The site on this ETC complex I subunit-like protein from Hyphomicrobiales poses a mixed chemical problem. Aromatic and aliphatic side chains lie among acidic and basic ones, so a binder has to cover a greasy surface without stranding the charges around it.

Target sequence: MHAELNKPARLQYWSANREASERDAIDFETLDDAVAFAMTQKPGNKDIAWVRTESGETLTPEKLAALWEITRMRQ

Starting binder, a 126-residue nanobody: QVQLQESGGGLVQAGGSLTLSCAVSGLTLSTYTTGWFRQAPGKEREFVAAITGSRGSRYYTDSVKGRFTISRDNAKNTVFLQMNSLKPEDTAVYYCAAADARPILFSVFPEDYDYWGQGTQVTVSS

Modelled complex:
Amino acid sequence: MHAELNKPARLQYWSANREASERDAIDFETLDDAVAFAMTQKPGNKDIAWVRTESGETLTPEKLAALWEITRMRQ
Amino acid sequence: QVQLQESGGGLVQAGGSLTLSCAVSGLTLSTYTTGWFRQAPGKEREFVAAITGSRGSRYYTDSVKGRFTISRDNAKNTVFLQMNSLKPEDTAVYYCAAADARPILFSVFPEDYDYWGQGTQVTVSS
Repeated sequence: MHAELNKPARLQYWSANREASERDAIDFETLDDAVAFAMTQKPGNKDIAWVRTESGETLTPEKLAALWEITRMRQ
Repeated sequence: QVQLQESGGGLVQAGGSLTLSCAVSGLTLSTYTTGWFRQAPGKEREFVAAITGSRGSRYYTDSVKGRFTISRDNAKNTVFLQMNSLKPEDTAVYYCAAADARPILFSVFPEDYDYWGQGTQVTVSS
């Protein structure tokens, strides 16, 4: 279980205008919500780049998927 | 029949403000996530803001955070976008969109939204 699940997090994604330097972000009140957002989007053009935790850890899509599986098992 | 109709667009000088409205019929805002997208010339439609179904959680793209506010009036079945401190980069056609909130919380991707308005032009001059 990640210690910061109930702490703020920032999610980065590629914008619909996918030029090389363009990215956008969403601030979530909790890391848990950021993970759920990243992992429950419809299949297709999902360009989630990473999630930054409050402590500054960067969670890649692979780490987000692993964390999602752990949090789902506890619910 | 679901219909979304935007209004409130126009020409405004940089630093100015506009309020966009999206009148919705044929669906209930408490069970749908509604949002605003915009499309500048030569670019694809991009996410601006969303307000989720029953909880009314609000989300913004980074470039508008602190300047734009999404809100809604459930009694009037209307969604609003208050745009303050407008910049020339905000020039675009603004679209209201809706998606069933039950499969997803919300989305930043246009293809996840089922219903769209016709758009309203916002032009910000320097």

All structures and binding outcomes here are computed, and none is a laboratory measurement. Numbering runs sequentially along each chain, with no antibody scheme, and every change is in the binder.

At the start, CDR3 makes most of the contacts. Its Phe106 and Val108 lie against a hydrophobic patch formed by the target's Tyr13, Ile26, Phe28 and Phe37, while its Glu111 and Asp112 reach the target loop carrying Lys42, Asn45 and Lys46. Tyr59 in CDR2 touches the target's Phe28, and framework Asp62 and Lys65 pair with the target's Arg10 and Asp27. Each mutant is built on, and compared with, the current lead, initially this design.

S107V + D112E is predicted to diminish binding. In CDR3, Ser107 hydrogen-bonds to the target's Gln41, and Asp112 forms a salt bridge with its Lys46. Valine lacks the hydroxyl, and glutamate carries the charge one carbon farther out. Either could matter, but the mutant cannot be placed reliably, and both changes are dropped.

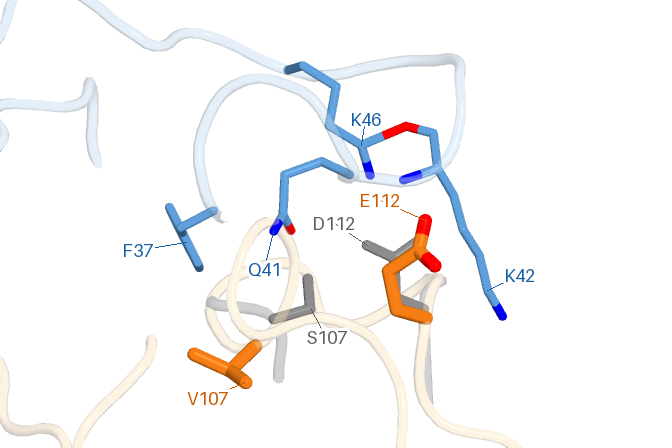
S107V + D112E laid onto the earlier pose near the target's Gln41, Lys42 and Lys46, with old side chains gray, new ones orange and target residues blue. Dashes in these pictures mark polar contacts in a single prediction; only those that persist from model to model count as bonds in the text.

R58G + I104Y + F106G is predicted to boost binding greatly. Arg58 in CDR2 had no lasting contact, whereas Gly58 hydrogen-bonds backbone to backbone with the target's Glu29. In CDR3, Tyr104 rests against the target's Thr40 and Lys42, which isoleucine only grazed. Gly106 gives up the ring's contacts with the target's Phe28 and Phe37 but keeps the backbone bond to Gln41.

The binder also shifts: Tyr59 reaches the target's Phe37, and Arg55 and Ser57 engage its Asp32 and Asp33, while the bonds from Ser107 to Gln41 and Asp112 to Lys46 are lost. Shedding two large side chains may let CDR2 settle closer, though no single change can be credited. All three enter the current lead.

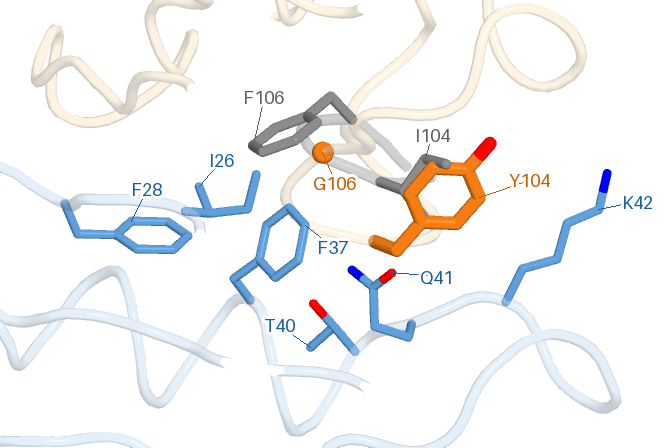
I104Y and F106G beside the target's Phe28, Phe37, Thr40 and Lys42.

G106N + F109H is computed to be highly unfavorable, and is discarded. Gly106 bonds to the target's Gln41 through its backbone, and Phe109 lies against the target's Tyr13 and Lys46. Asparagine may crowd the shifted pose, and histidine offers a smaller, more polar ring, but no dependable complex emerges to tell these apart.

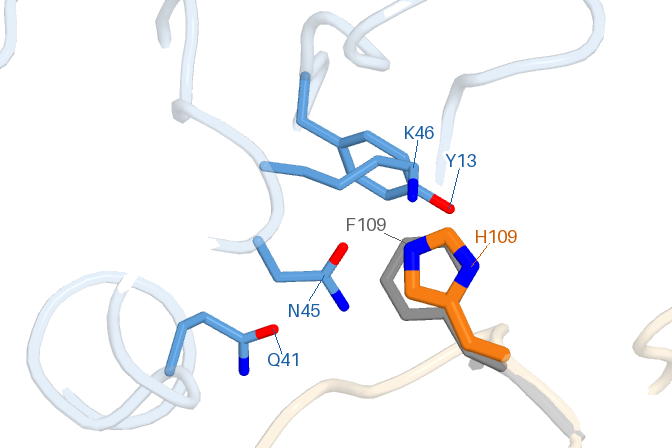
F109H laid onto the earlier pose, with the target's Tyr13, Asn45 and Lys46.

With S54R + Y104Q, the prediction is a boost in binding. Ser54 in CDR2 had no persistent partner, and arginine there forms salt bridges with the target's Asp32 and Asp33. Gln104 trades tyrosine's contact with the target's Thr40 for contact with Gln41 and hydrogen bonds to Asn45 and the Lys42 backbone. The binder's Thr52 also gains a hydrogen bond to Asp33. A cation beside two acids and an amide beside a polar loop both make chemical sense, and the pair is carried forward.

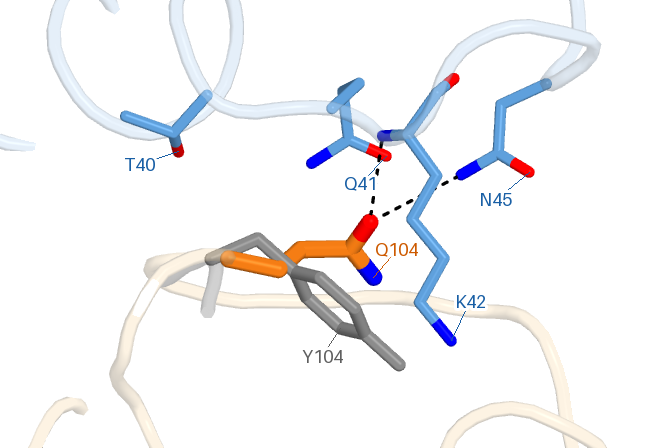
Y104Q among the target's Thr40, Gln41, Lys42 and Asn45.

T33N + L105G is computed to be favorable. The binder's position 33, in CDR1, has no regular target contact before or after. Leu105 in CDR3 lay against the target's Ala36, Thr40 and Trp68 and made a backbone bond to Thr40, whereas glycine only skims that helix. Gln104 also loses its bond to the target's Lys42 backbone. These losses do not explain the gain, though a more flexible loop might. Both changes join the current lead.

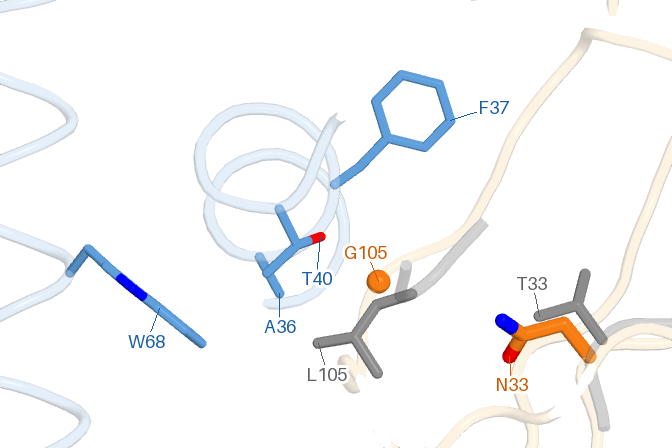
T33N + L105G, with the target's Ala36, Phe37, Thr40 and Trp68.

G58R + P103G + G105L is predicted to diminish binding. Arg58 keeps the backbone pairing with the target's Glu29 and adds a salt bridge, Leu105 regains the target's Ala36 and Thr40, and position 103 stays marginal. However, the binder's Thr52 loses its hold on the target's Asp33 as neighboring contacts rearrange. The added contacts apparently do not pay for that disturbance, and the current lead stands.

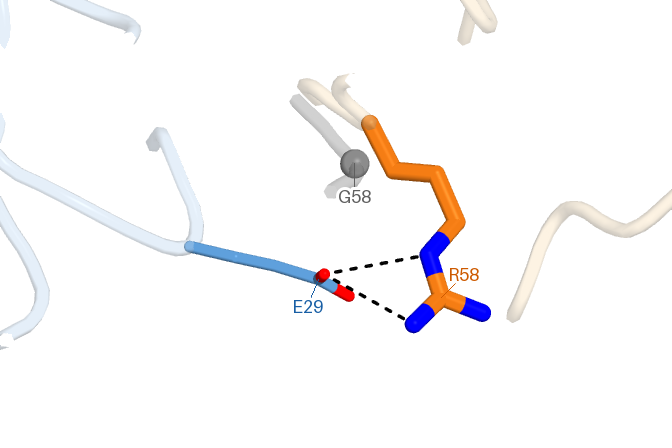
G58R next to the target's Glu29.

For R55G + P103L + V108K, the computed effect is strongly unfavorable. Glycine removes Arg55's salt bridge to the target's Asp32, and lysine puts a charge where Val108 nestles among the target's Tyr13, Ile26 and Phe37. Both are plausible costs, and Pro103, despite little contact, may help shape CDR3. The mutant has no trustworthy pose and is set aside.

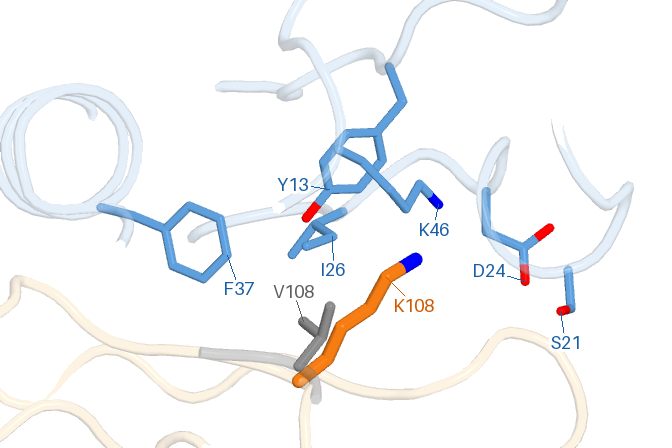
V108K with the target's Tyr13, Ile26, Phe37 and Lys46.

T52V + Y59M is predicted to diminish binding sharply, so neither change is kept. Valine resembles threonine in shape and still touches the target's Asp33, but cannot hydrogen-bond to it. Met59 reaches the same target residues as tyrosine, Ile26, Phe28 and Phe37, without a rigid ring. The binder's Ser57 also loses its bond to the target's Thr30, and Val108 its contact with Tyr13. Touching the same residues is evidently not enough.

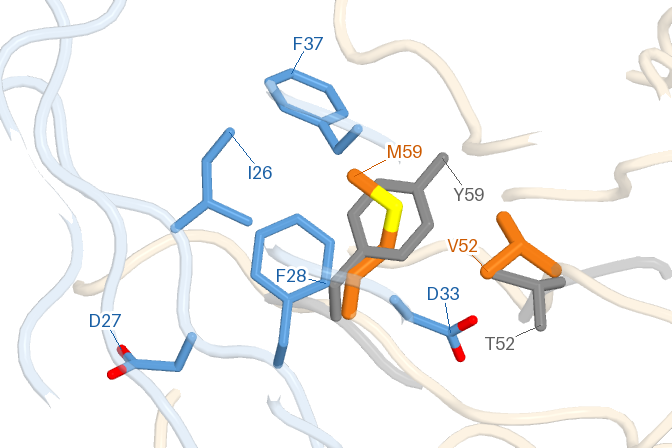
T52V + Y59M with the target's Ile26, Phe28, Asp33 and Phe37.

G58L + G105S + D112P comes out as very unfavorable in the computation. In the current lead, Asp112 forms a salt bridge with the target's Lys42 and a hydrogen bond with Asn45. Proline can supply neither, and it restricts the backbone. Two interface glycines also acquire side chains. Without a credible pose the causes cannot be separated, and the mutant is dropped.

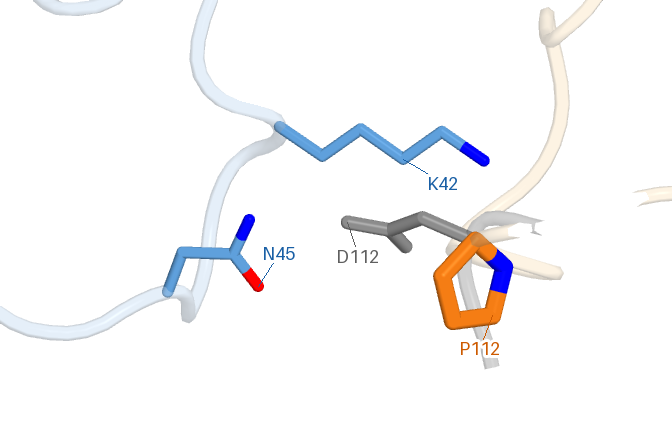
D112P laid onto the earlier pose beside the target's Lys42 and Asn45.

A large drop in binding is predicted for G58A + Y59H. Alanine adds only a methyl where the binder's backbone meets the target's Glu29, while histidine puts a polar ring against the target's Ile26, Phe28 and Phe37. The latter seems a poor chemical match, but the complex is too uncertain to confirm this. Neither change is retained.

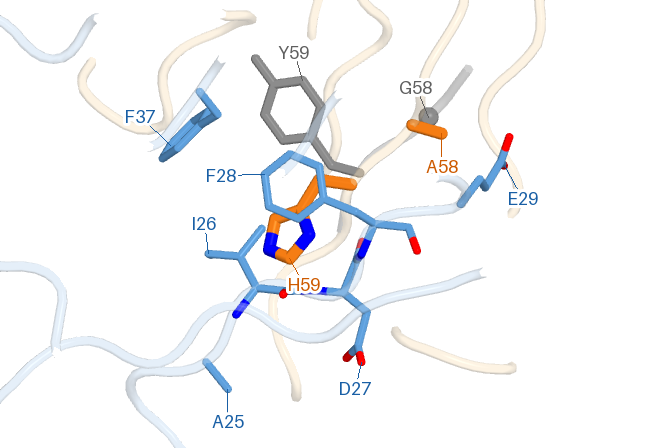
G58A + Y59H laid onto the earlier pose near the target's Ile26, Phe28, Glu29 and Phe37.

R54Y + D112S is computed to be heavily unfavorable and yields no reliable pose. In the current lead, Arg54 only brushes the target's Gln75, so its earlier salt bridges are not a fixed feature. Tyrosine still removes a positive charge from the loop facing the target's acids, and serine cannot replace Asp112's ionic pairing with the target's Lys42. Both original residues stay.

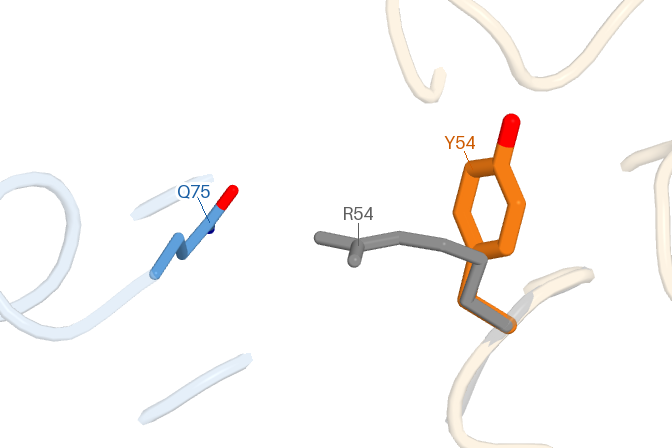
R54Y laid onto the earlier pose near the target's Gln75.

P103S + F109Y is predicted to leave binding essentially unchanged. Serine, like proline, just grazes the target's Thr40. Tyr109 keeps contact with the target's Asn45 and gains a hydrogen bond to the Lys46 backbone, but both it and Val108 lose contact with the target's Tyr13. The polar gain may offset the hydrophobic loss, and the current lead is retained.

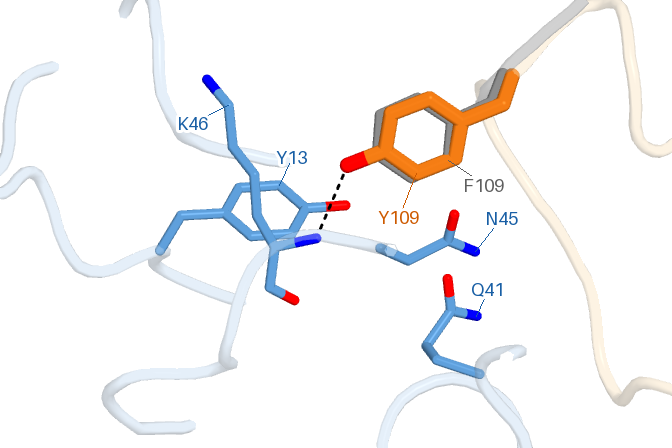
F109Y among the target's Tyr13, Gln41, Asn45 and Lys46.

S57R + Y59L is predicted to diminish binding severely. Ser57's small hydroxyl bonds to the target's Thr30 and Asp33, and arginine may be too long for that spot despite its complementary charge. Leucine keeps position 59 hydrophobic but lacks a flat ring to lay against the target's Phe28 and Phe37. No convincing arrangement is found, and the pair is rejected.

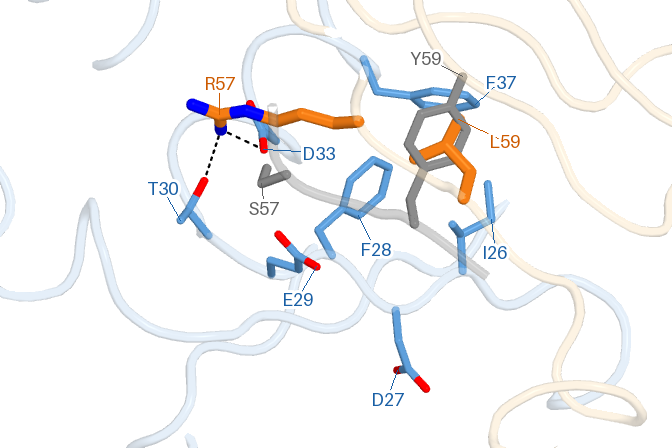
S57R + Y59L with the target's Phe28, Thr30, Asp33 and Phe37.

The computation finds T52Y + G106L highly unfavorable. Tyrosine would hold its hydroxyl far beyond where Thr52 bonds to the target's Asp33, and leucine adds bulk where Gly106 meets the target's Gln41. Crowding is a reasonable guess, since the pose is unresolved. The current lead stays.

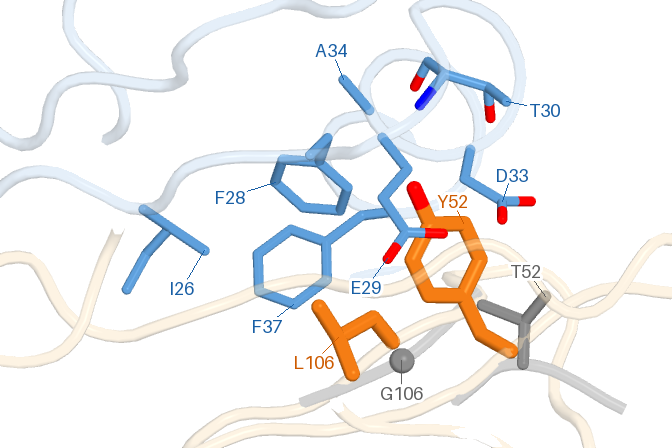
T52Y + G106L laid onto the earlier pose near the target's Phe28, Thr30, Asp33 and Phe37.

Y59H + S107F + D112S is expected to diminish binding substantially. Ser107 now makes only glancing contact with the target's Phe37, Gln41 and Asn45, but that need not mean there is room for a phenyl ring. The other two changes each appeared in an earlier unfavorable mutant, so Phe107 cannot be judged alone. The mutant lacks a well-defined pose and is not kept.

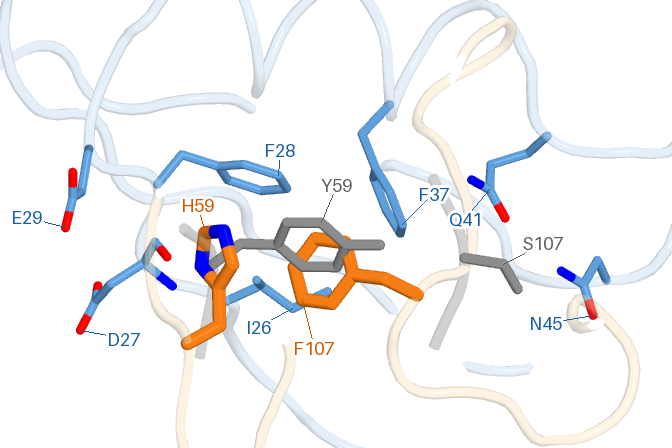
Y59H and S107F with the target's Ile26, Phe28, Phe37, Gln41 and Asn45.

T52V + S57R + F109L is computed to be strongly unfavorable. It removes both CDR2 hydroxyls that bond to the target's Asp33, along with the ring that lies against the target's Tyr13, Asn45 and Lys46. These losses could account for the absence of a reliable complex, and none is carried forward.

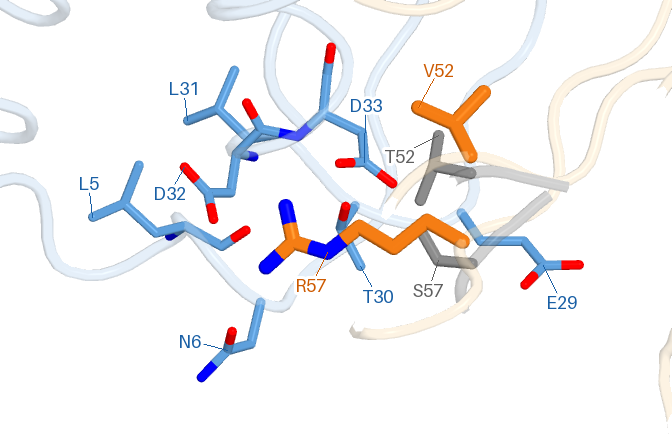
T52V and S57R laid onto the earlier pose near the target's Thr30, Asp32 and Asp33.

G58R + G105L is predicted to diminish binding, much as it did alongside P103G, so that earlier loss does not require the proline change. Arg58 forms a salt bridge with the target's Glu29, this time losing the backbone pairing, and Leu105 returns to the target's Ala36 and Thr40. Thr52 again lets go of the target's Asp33. Both glycines stay.

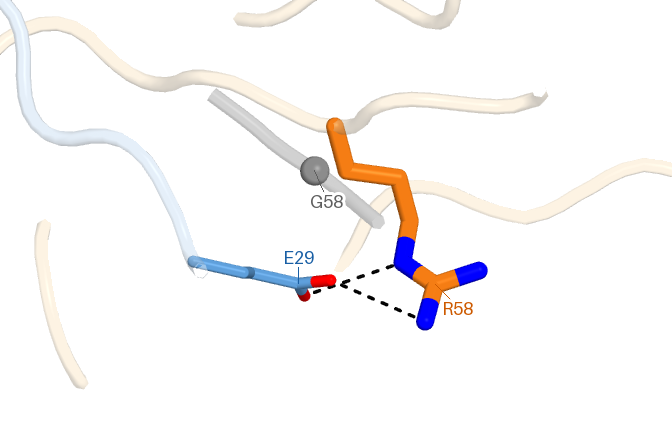
G58R beside the target's Glu29.

G58R + A99L is computed to be very unfavorable, and is dropped. Arg58 again pairs its charge with the target's Glu29, but the backbone-to-backbone bond disappears, as do framework Tyr60's contacts with Glu29 and Asp112's salt bridge to the target's Lys42. Position 99 in CDR3 makes no lasting target contact with either side chain, so any effect of leucine is presumably indirect.

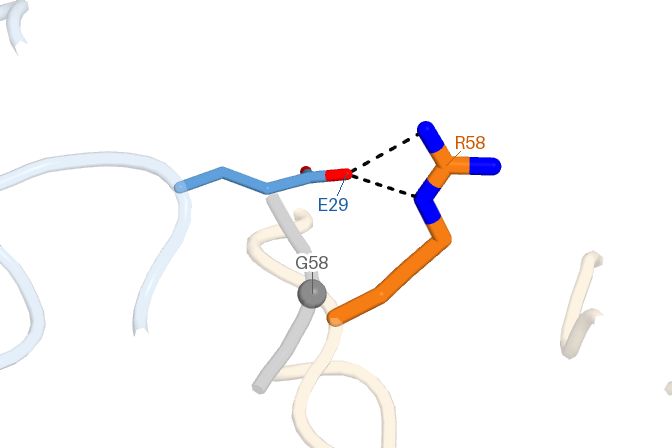
G58R with the target's Glu29.

The best design overall is the lead established by T33N + L105G. It carries T33N + S54R + R58G + I104Q + L105G + F106G relative to the start, and is predicted to bind far better, with a confidently modelled interface.

Final sequence: QVQLQESGGGLVQAGGSLTLSCAVSGLTLSTYNTGWFRQAPGKEREFVAAITGRRGSGYYTDSVKGRFTISRDNAKNTVFLQMNSLKPEDTAVYYCAAADARPQGGSVFPEDYDYWGQGTQVTVSS

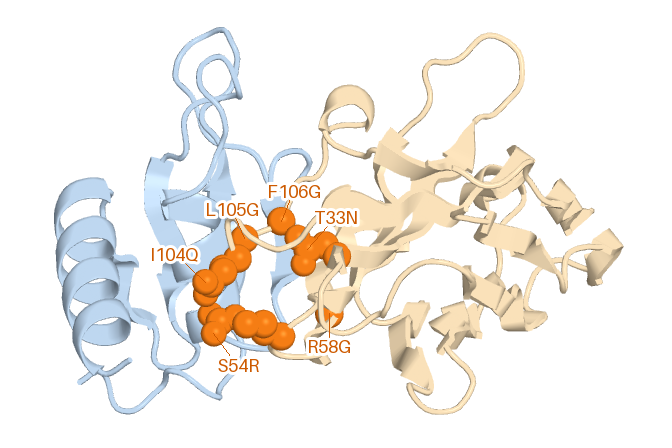
The whole final complex, with the target pale blue, the binder pale orange and side chains that differ from the start as orange spheres.

The predictions favor a binder that fits closely along the target's exposed strand and neighboring helix, although changes were always made in groups and individual preferences remain inferences. The binder's Gly58 and Tyr60 make backbone bonds to the target's Glu29 and Asp27. The target's hydrophobic patch, Tyr13, Ile26, Phe28 and Phe37, is best covered by tyrosine at 59, a compact nonpolar residue at 108, and phenylalanine or tyrosine at 109. The target's Thr30, Asp32 and Asp33 suit small hydroxyls at 52 and 57, with arginine at 55. Its Gln41, Lys42 and Asn45 suit a glycine backbone at 106 and aspartate at 112, while framework Asp62 pairs with its Arg10.

The predictions argue against restoring bulk at the binder's 58, 105 and 106, putting charged or more polar groups on the hydrophobic patch, and removing the hydroxyls that hold the target's Asp33. An extra salt bridge or hydrophobic contact is not expected to help when it unsettles that hydrogen-bond network.